Designing a nanobody against a high-potential iron-sulfur protein

The target is a high-potential iron-sulfur protein from Bacteriovoracales, a member of a family of small electron carriers. The site is built mostly from loops and combines hydrophobic side chains with positively charged ones.

Target sequence: MDRRKFFMSGALGLASLVGARSVLANECKVGAEPAGKKVAKNKERLDYVVNAADAKSHAKYKAGSTCANCKFYKKAKEEGGYAPCPMLANKYVSNCGWCKSYAAAK

Starting nanobody (VHH): EVQLVESGGGLVQAGGSLRLSCAASGSISKIEAMGWYRQAPGKQRVVVASILGDGSTDYSNSVKGRFTISRDNAKNTVYLQMNSLKPEDTAVYYCWLFDDTNVDYWGQGTQVTVSS

All structures and binding effects described here come from computed models of the complex, not from measurements. Residues are numbered sequentially along each chain, without an antibody numbering scheme.

In the starting model, binder Leu52 in CDR2 and Trp96 and Phe98 in CDR3 cover a hydrophobic patch formed by target Phe72, Pro86 and Met87. Binder Glu32, Asp58 and Asp104 form salt bridges with target Lys71, Arg45 and Lys74, respectively. The nanobody framework also takes part, through Tyr37, Gln44 and Val47. Each mutant is made from the best design so far and compared with it.

The first mutant combines Phe98Trp and Asp104His in CDR3, and predicted binding is greatly reduced. Originally, Phe98 rests against target Phe72, Lys74 and Pro86, while Asp104 pairs with Lys74 and hydrogen-bonds to target Asn90. The mutant cannot be placed reliably, so either the larger ring or the lost charge could be responsible.

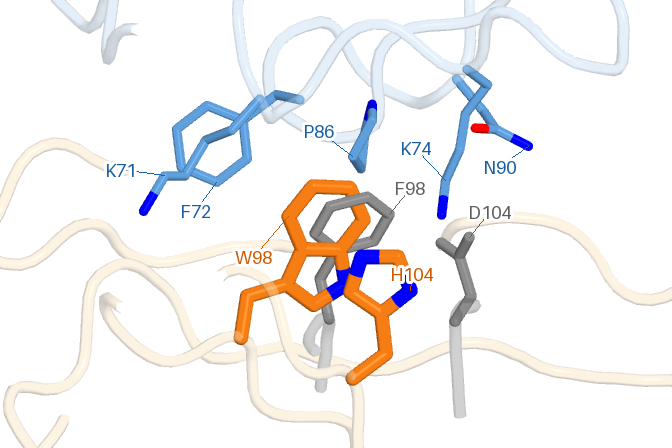
Phe98Trp and Asp104His near target Phe72, Lys74, Pro86 and Asn90, with old side chains in gray, new ones in orange and target residues in blue. Dashes in these pictures mark polar contacts in a single prediction; the text goes by what most predictions agree on, which may be fewer bonds.

Pairing Ser50Arg in CDR2 with Phe98Trp is predicted to be strongly deleterious. The small Ser50 only grazes target Met87, and a long, charged arginine may fit poorly beside it. No dependable complex emerges. Both mutants so far share Trp98, which casts suspicion on it without isolating its effect.

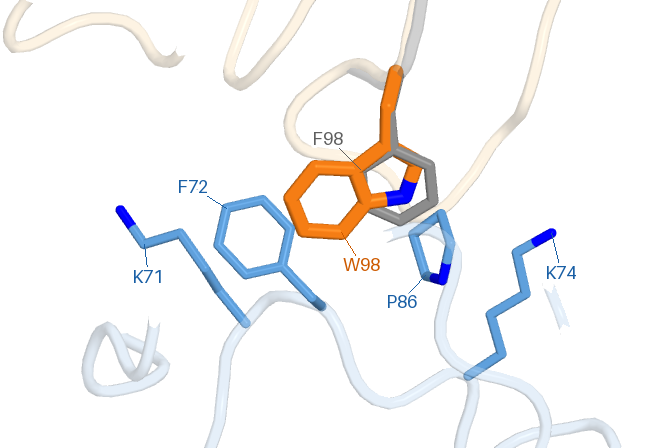
Phe98Trp overlaid on the earlier design's pose, with target Lys71, Phe72, Lys74 and Pro86.

The CDR3 mutant with Phe98Ile and Asp100Glu comes out behind in the prediction. Ile98 still meets target Phe72 but no longer reaches Lys74 or Pro86, and position 100 makes no consistent contact in either form. Binder Tyr37 and Asn102 gain hydrogen bonds, which apparently do not make up for the packing of the flat aromatic ring.

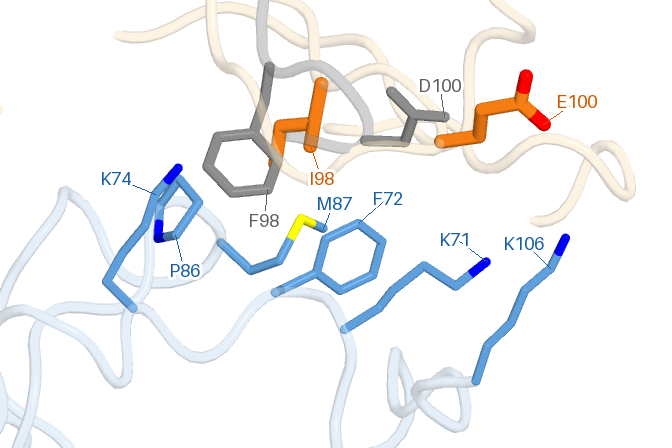
Phe98Ile and Asp100Glu, with target residues including Phe72, Lys74, Pro86 and Met87.

Asp104Arg alone is predicted to destabilize the complex severely. It puts a long, positive side chain where aspartate engaged target Lys74 and Asn90. The binding arrangement becomes uncertain, but repulsion from the lysine and added bulk are plausible causes.

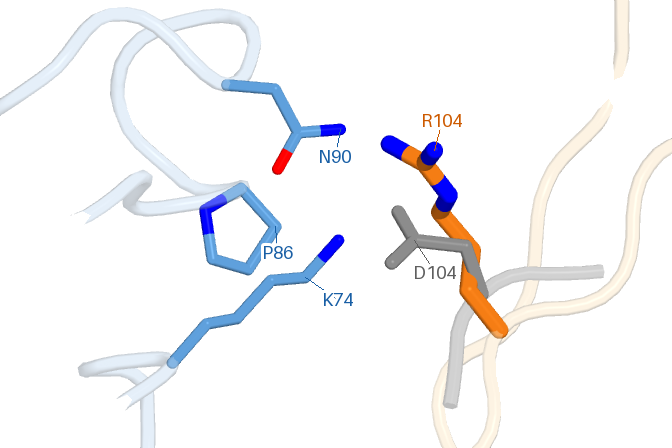
Asp104Arg overlaid on the earlier design's pose, beside target Lys74, Pro86 and Asn90.

With Asn102Gln in CDR3, predicted binding is improved. Asn102 hydrogen-bonds to the backbone of target Lys71 and leans on Lys74. Gln102 keeps the backbone bond and exchanges the Lys74 contact for a bond to the backbone of target Tyr73. The extra methylene probably lets the same amide group reach more of this loop. This mutant becomes the best design so far.

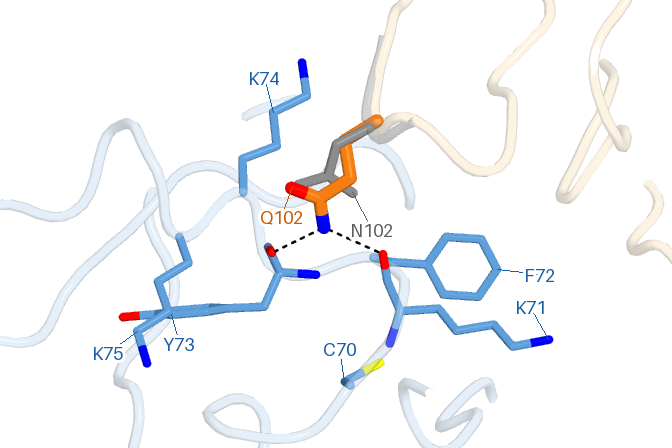
Asn102Gln beside the target segment from Cys70 to Lys75.

Ser56Phe in CDR2 together with Asp104Gln is predicted to stabilize the complex. Ser56 has no regular partner, whereas Phe56 lies against target Lys100 and Ser101. Gln104 gives up the salt bridge but hydrogen-bonds to target Lys74 and Asn90 and packs along the lysine, so a negative charge is not essential here. Binder Ala33, Val47 and Ser50 gain packing with target Phe72, Leu88 and Met87, respectively, while binder Gln44 loses its hydrogen bond to target Lys38. The credit cannot be divided between the substitutions, and both are carried forward.

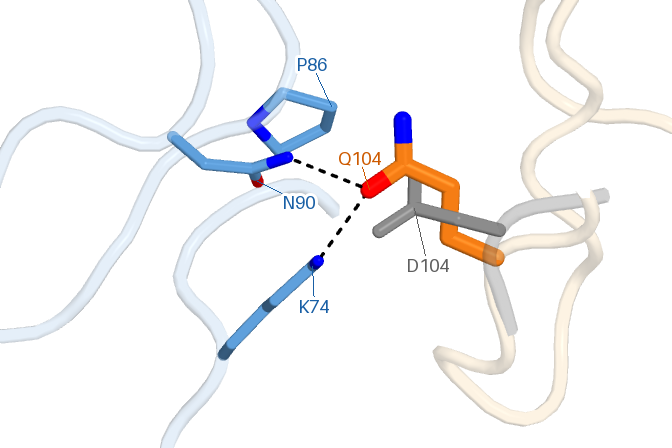
Asp104Gln with target Lys74, Pro86 and Asn90.

Asp54Asn in CDR2 is predicted to be essentially neutral. Neither side chain engages the target consistently, which may be why removing the charge matters little. The best design so far stays as it is.

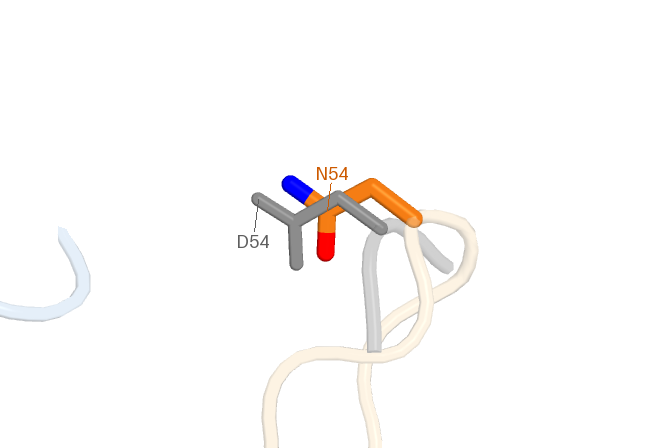
Asp54Asn, with no target residue near enough to draw.

Combining Glu32Leu in CDR1 with Leu52Trp sharply reduces predicted binding. Glu32 touches target Lys71 and Phe72 and balances the lysine's charge, while Leu52 sits against target Phe72 and Met87. The mutant has no trustworthy bound position. Loss of the salt bridge, crowding by tryptophan, or both could explain this.

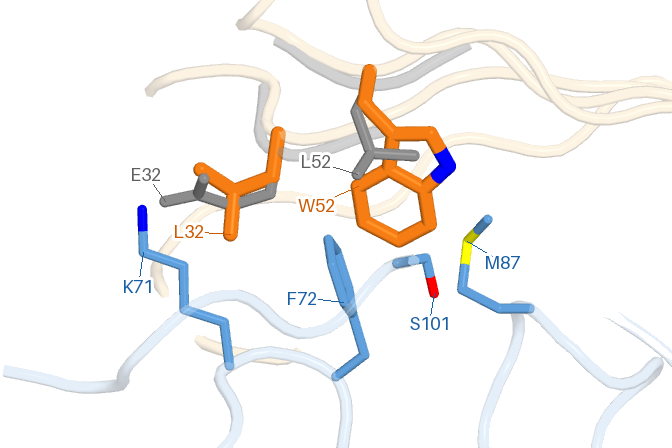
Glu32Leu and Leu52Trp overlaid on the earlier design's pose, with target Lys71, Phe72, Met87 and Ser101.

The mutant carrying Leu52Val and Phe98Met falls far behind in the prediction. Val52 still touches target Phe72 and Met87, and Met98 keeps Phe72 and Pro86 but loses Lys74. Binder Ser50 also parts from target Met87. A shorter side chain and a flexible replacement for a ring may together cover the hydrophobic patch less snugly.

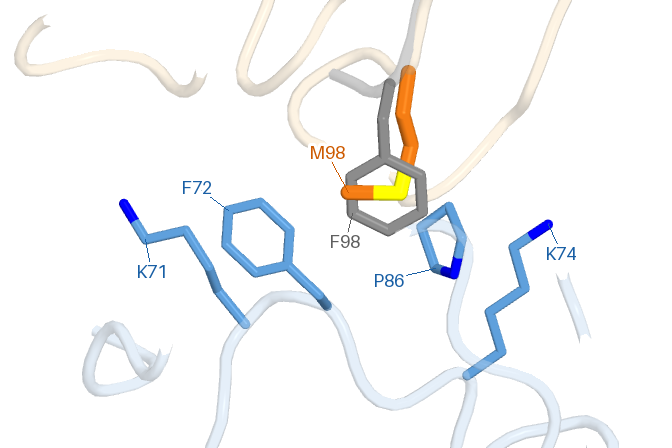
Phe98Met with target Lys71, Phe72, Lys74 and Pro86.

Gln102Asp with Gln104Trp is predicted to be highly deleterious. It removes the amides that bond to the backbone of target Lys71 and Tyr73 and to target Lys74 and Asn90, and it leaves no reliable model of the complex. Aspartate is shorter and its charged side chain cannot donate a hydrogen bond, while tryptophan is bulky and largely nonpolar, so either could disrupt this network.

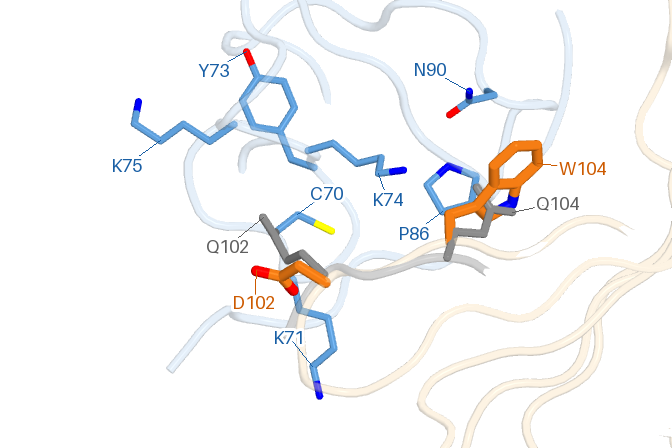
Gln102Asp and Gln104Trp, with target residues including Lys71, Tyr73, Lys74 and Asn90.

Glu32Asp and Gly53Ser together leave predicted binding about unchanged. Asp32 preserves the salt bridge to target Lys71 and the contact with Phe72, suggesting that either acid can serve. Position 53 in CDR2 has no lasting contact before or after. Neither substitution is kept.

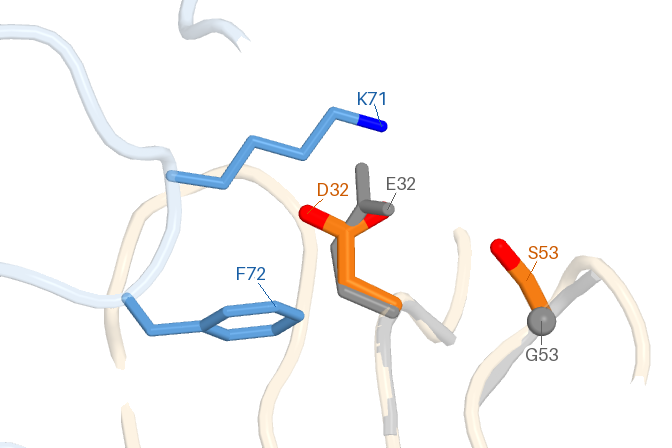
Glu32Asp and Gly53Ser with target Lys71 and Phe72.

Ser50Val plus Trp96Ile is predicted to destabilize the complex greatly. In the best design so far, Ser50 touches target Met87 and Trp96 lies against target Pro86. Aromatic rings often pack well with proline, so losing tryptophan is a plausible cause. However, the mutant's placement is uncertain, and the branched valine may contribute too.

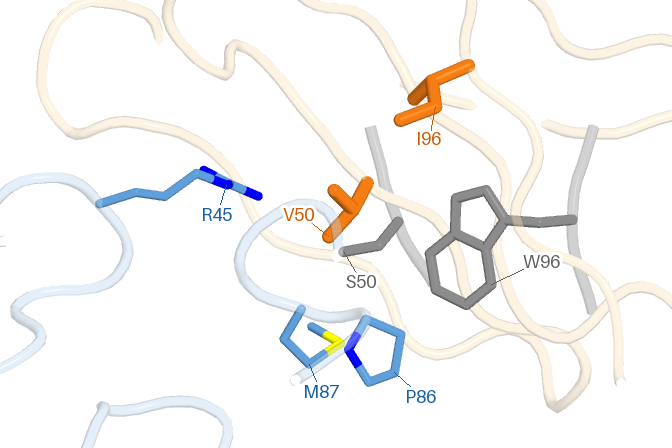
Ser50Val and Trp96Ile with target Arg45, Pro86 and Met87.

For the CDR2 pair Asp58Leu and Tyr59Glu, predicted binding is much reduced. Leu58 retains contact with target Leu46 and adds Lys100 and Ser101, but it cannot form the salt bridge to target Arg45. That arginine also loses its contact with binder Val47 and its faint contact with position 59. The extra packing seems a poor exchange for engaging Arg45, although the two substitutions are not separated.

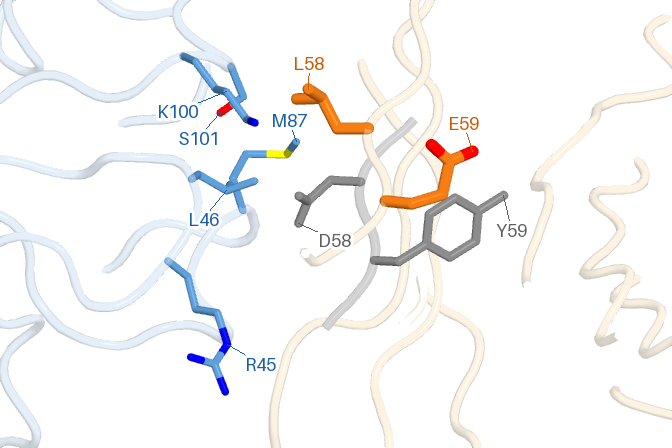
Asp58Leu and Tyr59Glu with target Arg45, Leu46, Met87, Lys100 and Ser101.

Tyr59Asp with Phe98Met comes out far behind in the prediction. Asp59 brushes target Arg45 as tyrosine did, and Met98 reaches the same partners as phenylalanine. Binder Val47 loses target Leu88, while binder Gln44 and Trp96 gain contacts with target Lys38 and Met87. These shifts do not explain so large a loss, though both mutants containing Met98 fare badly.

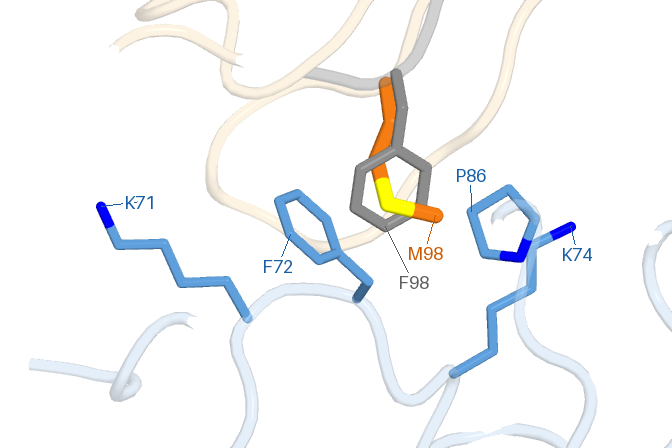
Phe98Met among target Lys71, Phe72, Lys74 and Pro86.

The single substitution Gln102Ile is predicted to be strongly deleterious. Isoleucine touches target Lys71 and Phe72, but its side chain cannot make glutamine's hydrogen bonds to the target backbone. Contacts also shift elsewhere, and binder Tyr37 loses its bond to the backbone of target Pro86. The amide at 102 probably helps hold the nanobody in register in a way that hydrophobic contact does not.

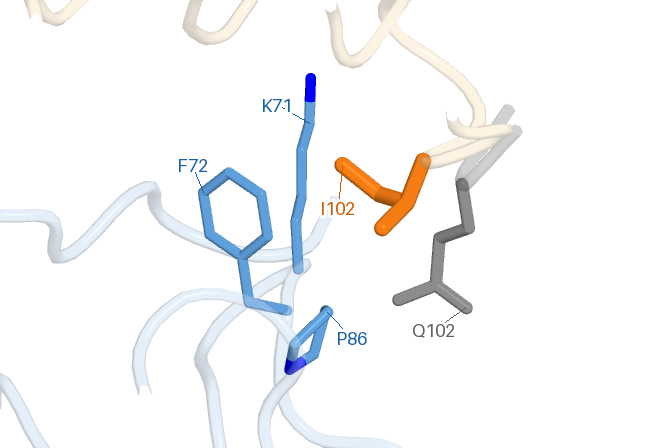
Gln102Ile with target Lys71, Phe72 and Pro86, the old binder overlaid on the new pose.

Asp54Asn combined with Thr57Ile in CDR2 is predicted to be beneficial. Neither position holds a consistent contact with the target before or after, so the contacts offer no explanation. Since Asp54Asn alone is neutral on the same background, the gain points to Ile57, by itself or together with Asn54, perhaps through the shape of the loop. Both are carried forward.

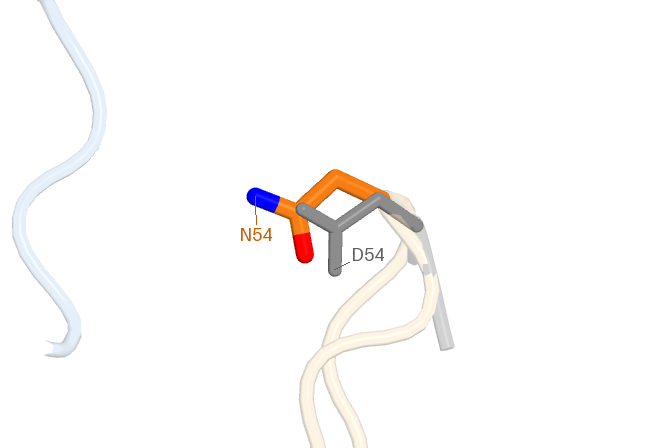
Asp54Asn, with no target residue within drawing distance.

Leu52Phe reduces predicted binding. Phe52 keeps target Phe72 and Met87 and adds Ser101, and binder Trp96 gains Met87. However, binder Ser50 loses target Met87, and binder Phe56 loses target Lys100 and Leu46, both of which it touches in the best design so far. The larger ring appears to disturb the packing of its neighbors.

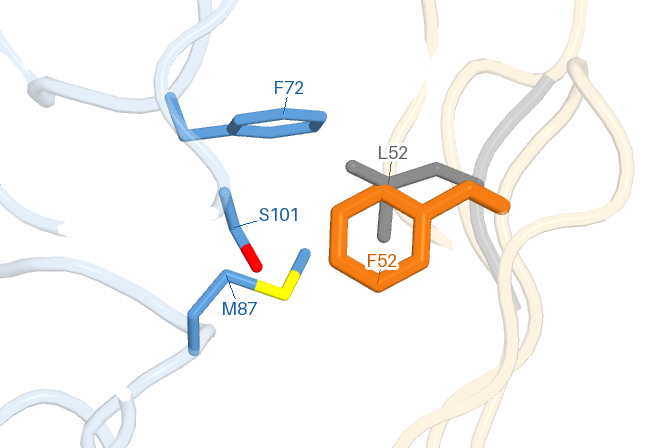
Leu52Phe with target Phe72, Met87 and Ser101.

The best design overall carries Asp54Asn, Ser56Phe, Thr57Ile, Asn102Gln and Asp104Gln. Its predicted binding is greatly improved over the start, and its interface is modelled with confidence.

Final sequence: EVQLVESGGGLVQAGGSLRLSCAASGSISKIEAMGWYRQAPGKQRVVVASILGNGFIDYSNSVKGRFTISRDNAKNTVYLQMNSLKPEDTAVYYCWLFDDTQVQYWGQGTQVTVSS

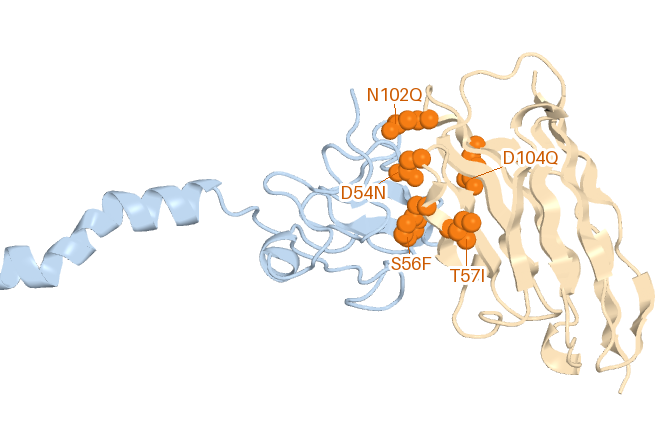
The whole final complex, with the target in pale blue, the binder in pale orange and side chains that differ from the start as orange spheres.

For this target, the predictions favor a closely fitted hydrophobic center, with binder Leu52, Trp96 and Phe98 over target Phe72, Pro86 and Met87, and the small Ser50 alongside. Binder Phe56 extends the packing to target Leu46, Lys100 and Ser101, while framework Tyr37 and Val47, which remain untested, sit against target Ala89. Around this center, the predictions favor polar partners: an acid at binder position 32 for target Lys71, Asp58 for target Arg45, Gln102 for the backbone of target Lys71, Tyr73 and Lys75, and a hydrogen-bonding residue such as Gln104 for target Lys74 and Asn90.

The clearest things to avoid, each predicted from a single substitution, are arginine at binder position 104, isoleucine in place of the amide at 102, and phenylalanine at 52. Replacing Phe98, Trp96 or Ser50, removing the acids at 32 and 58, and placing an acid at 59 are also disfavored, though that evidence comes only from paired substitutions.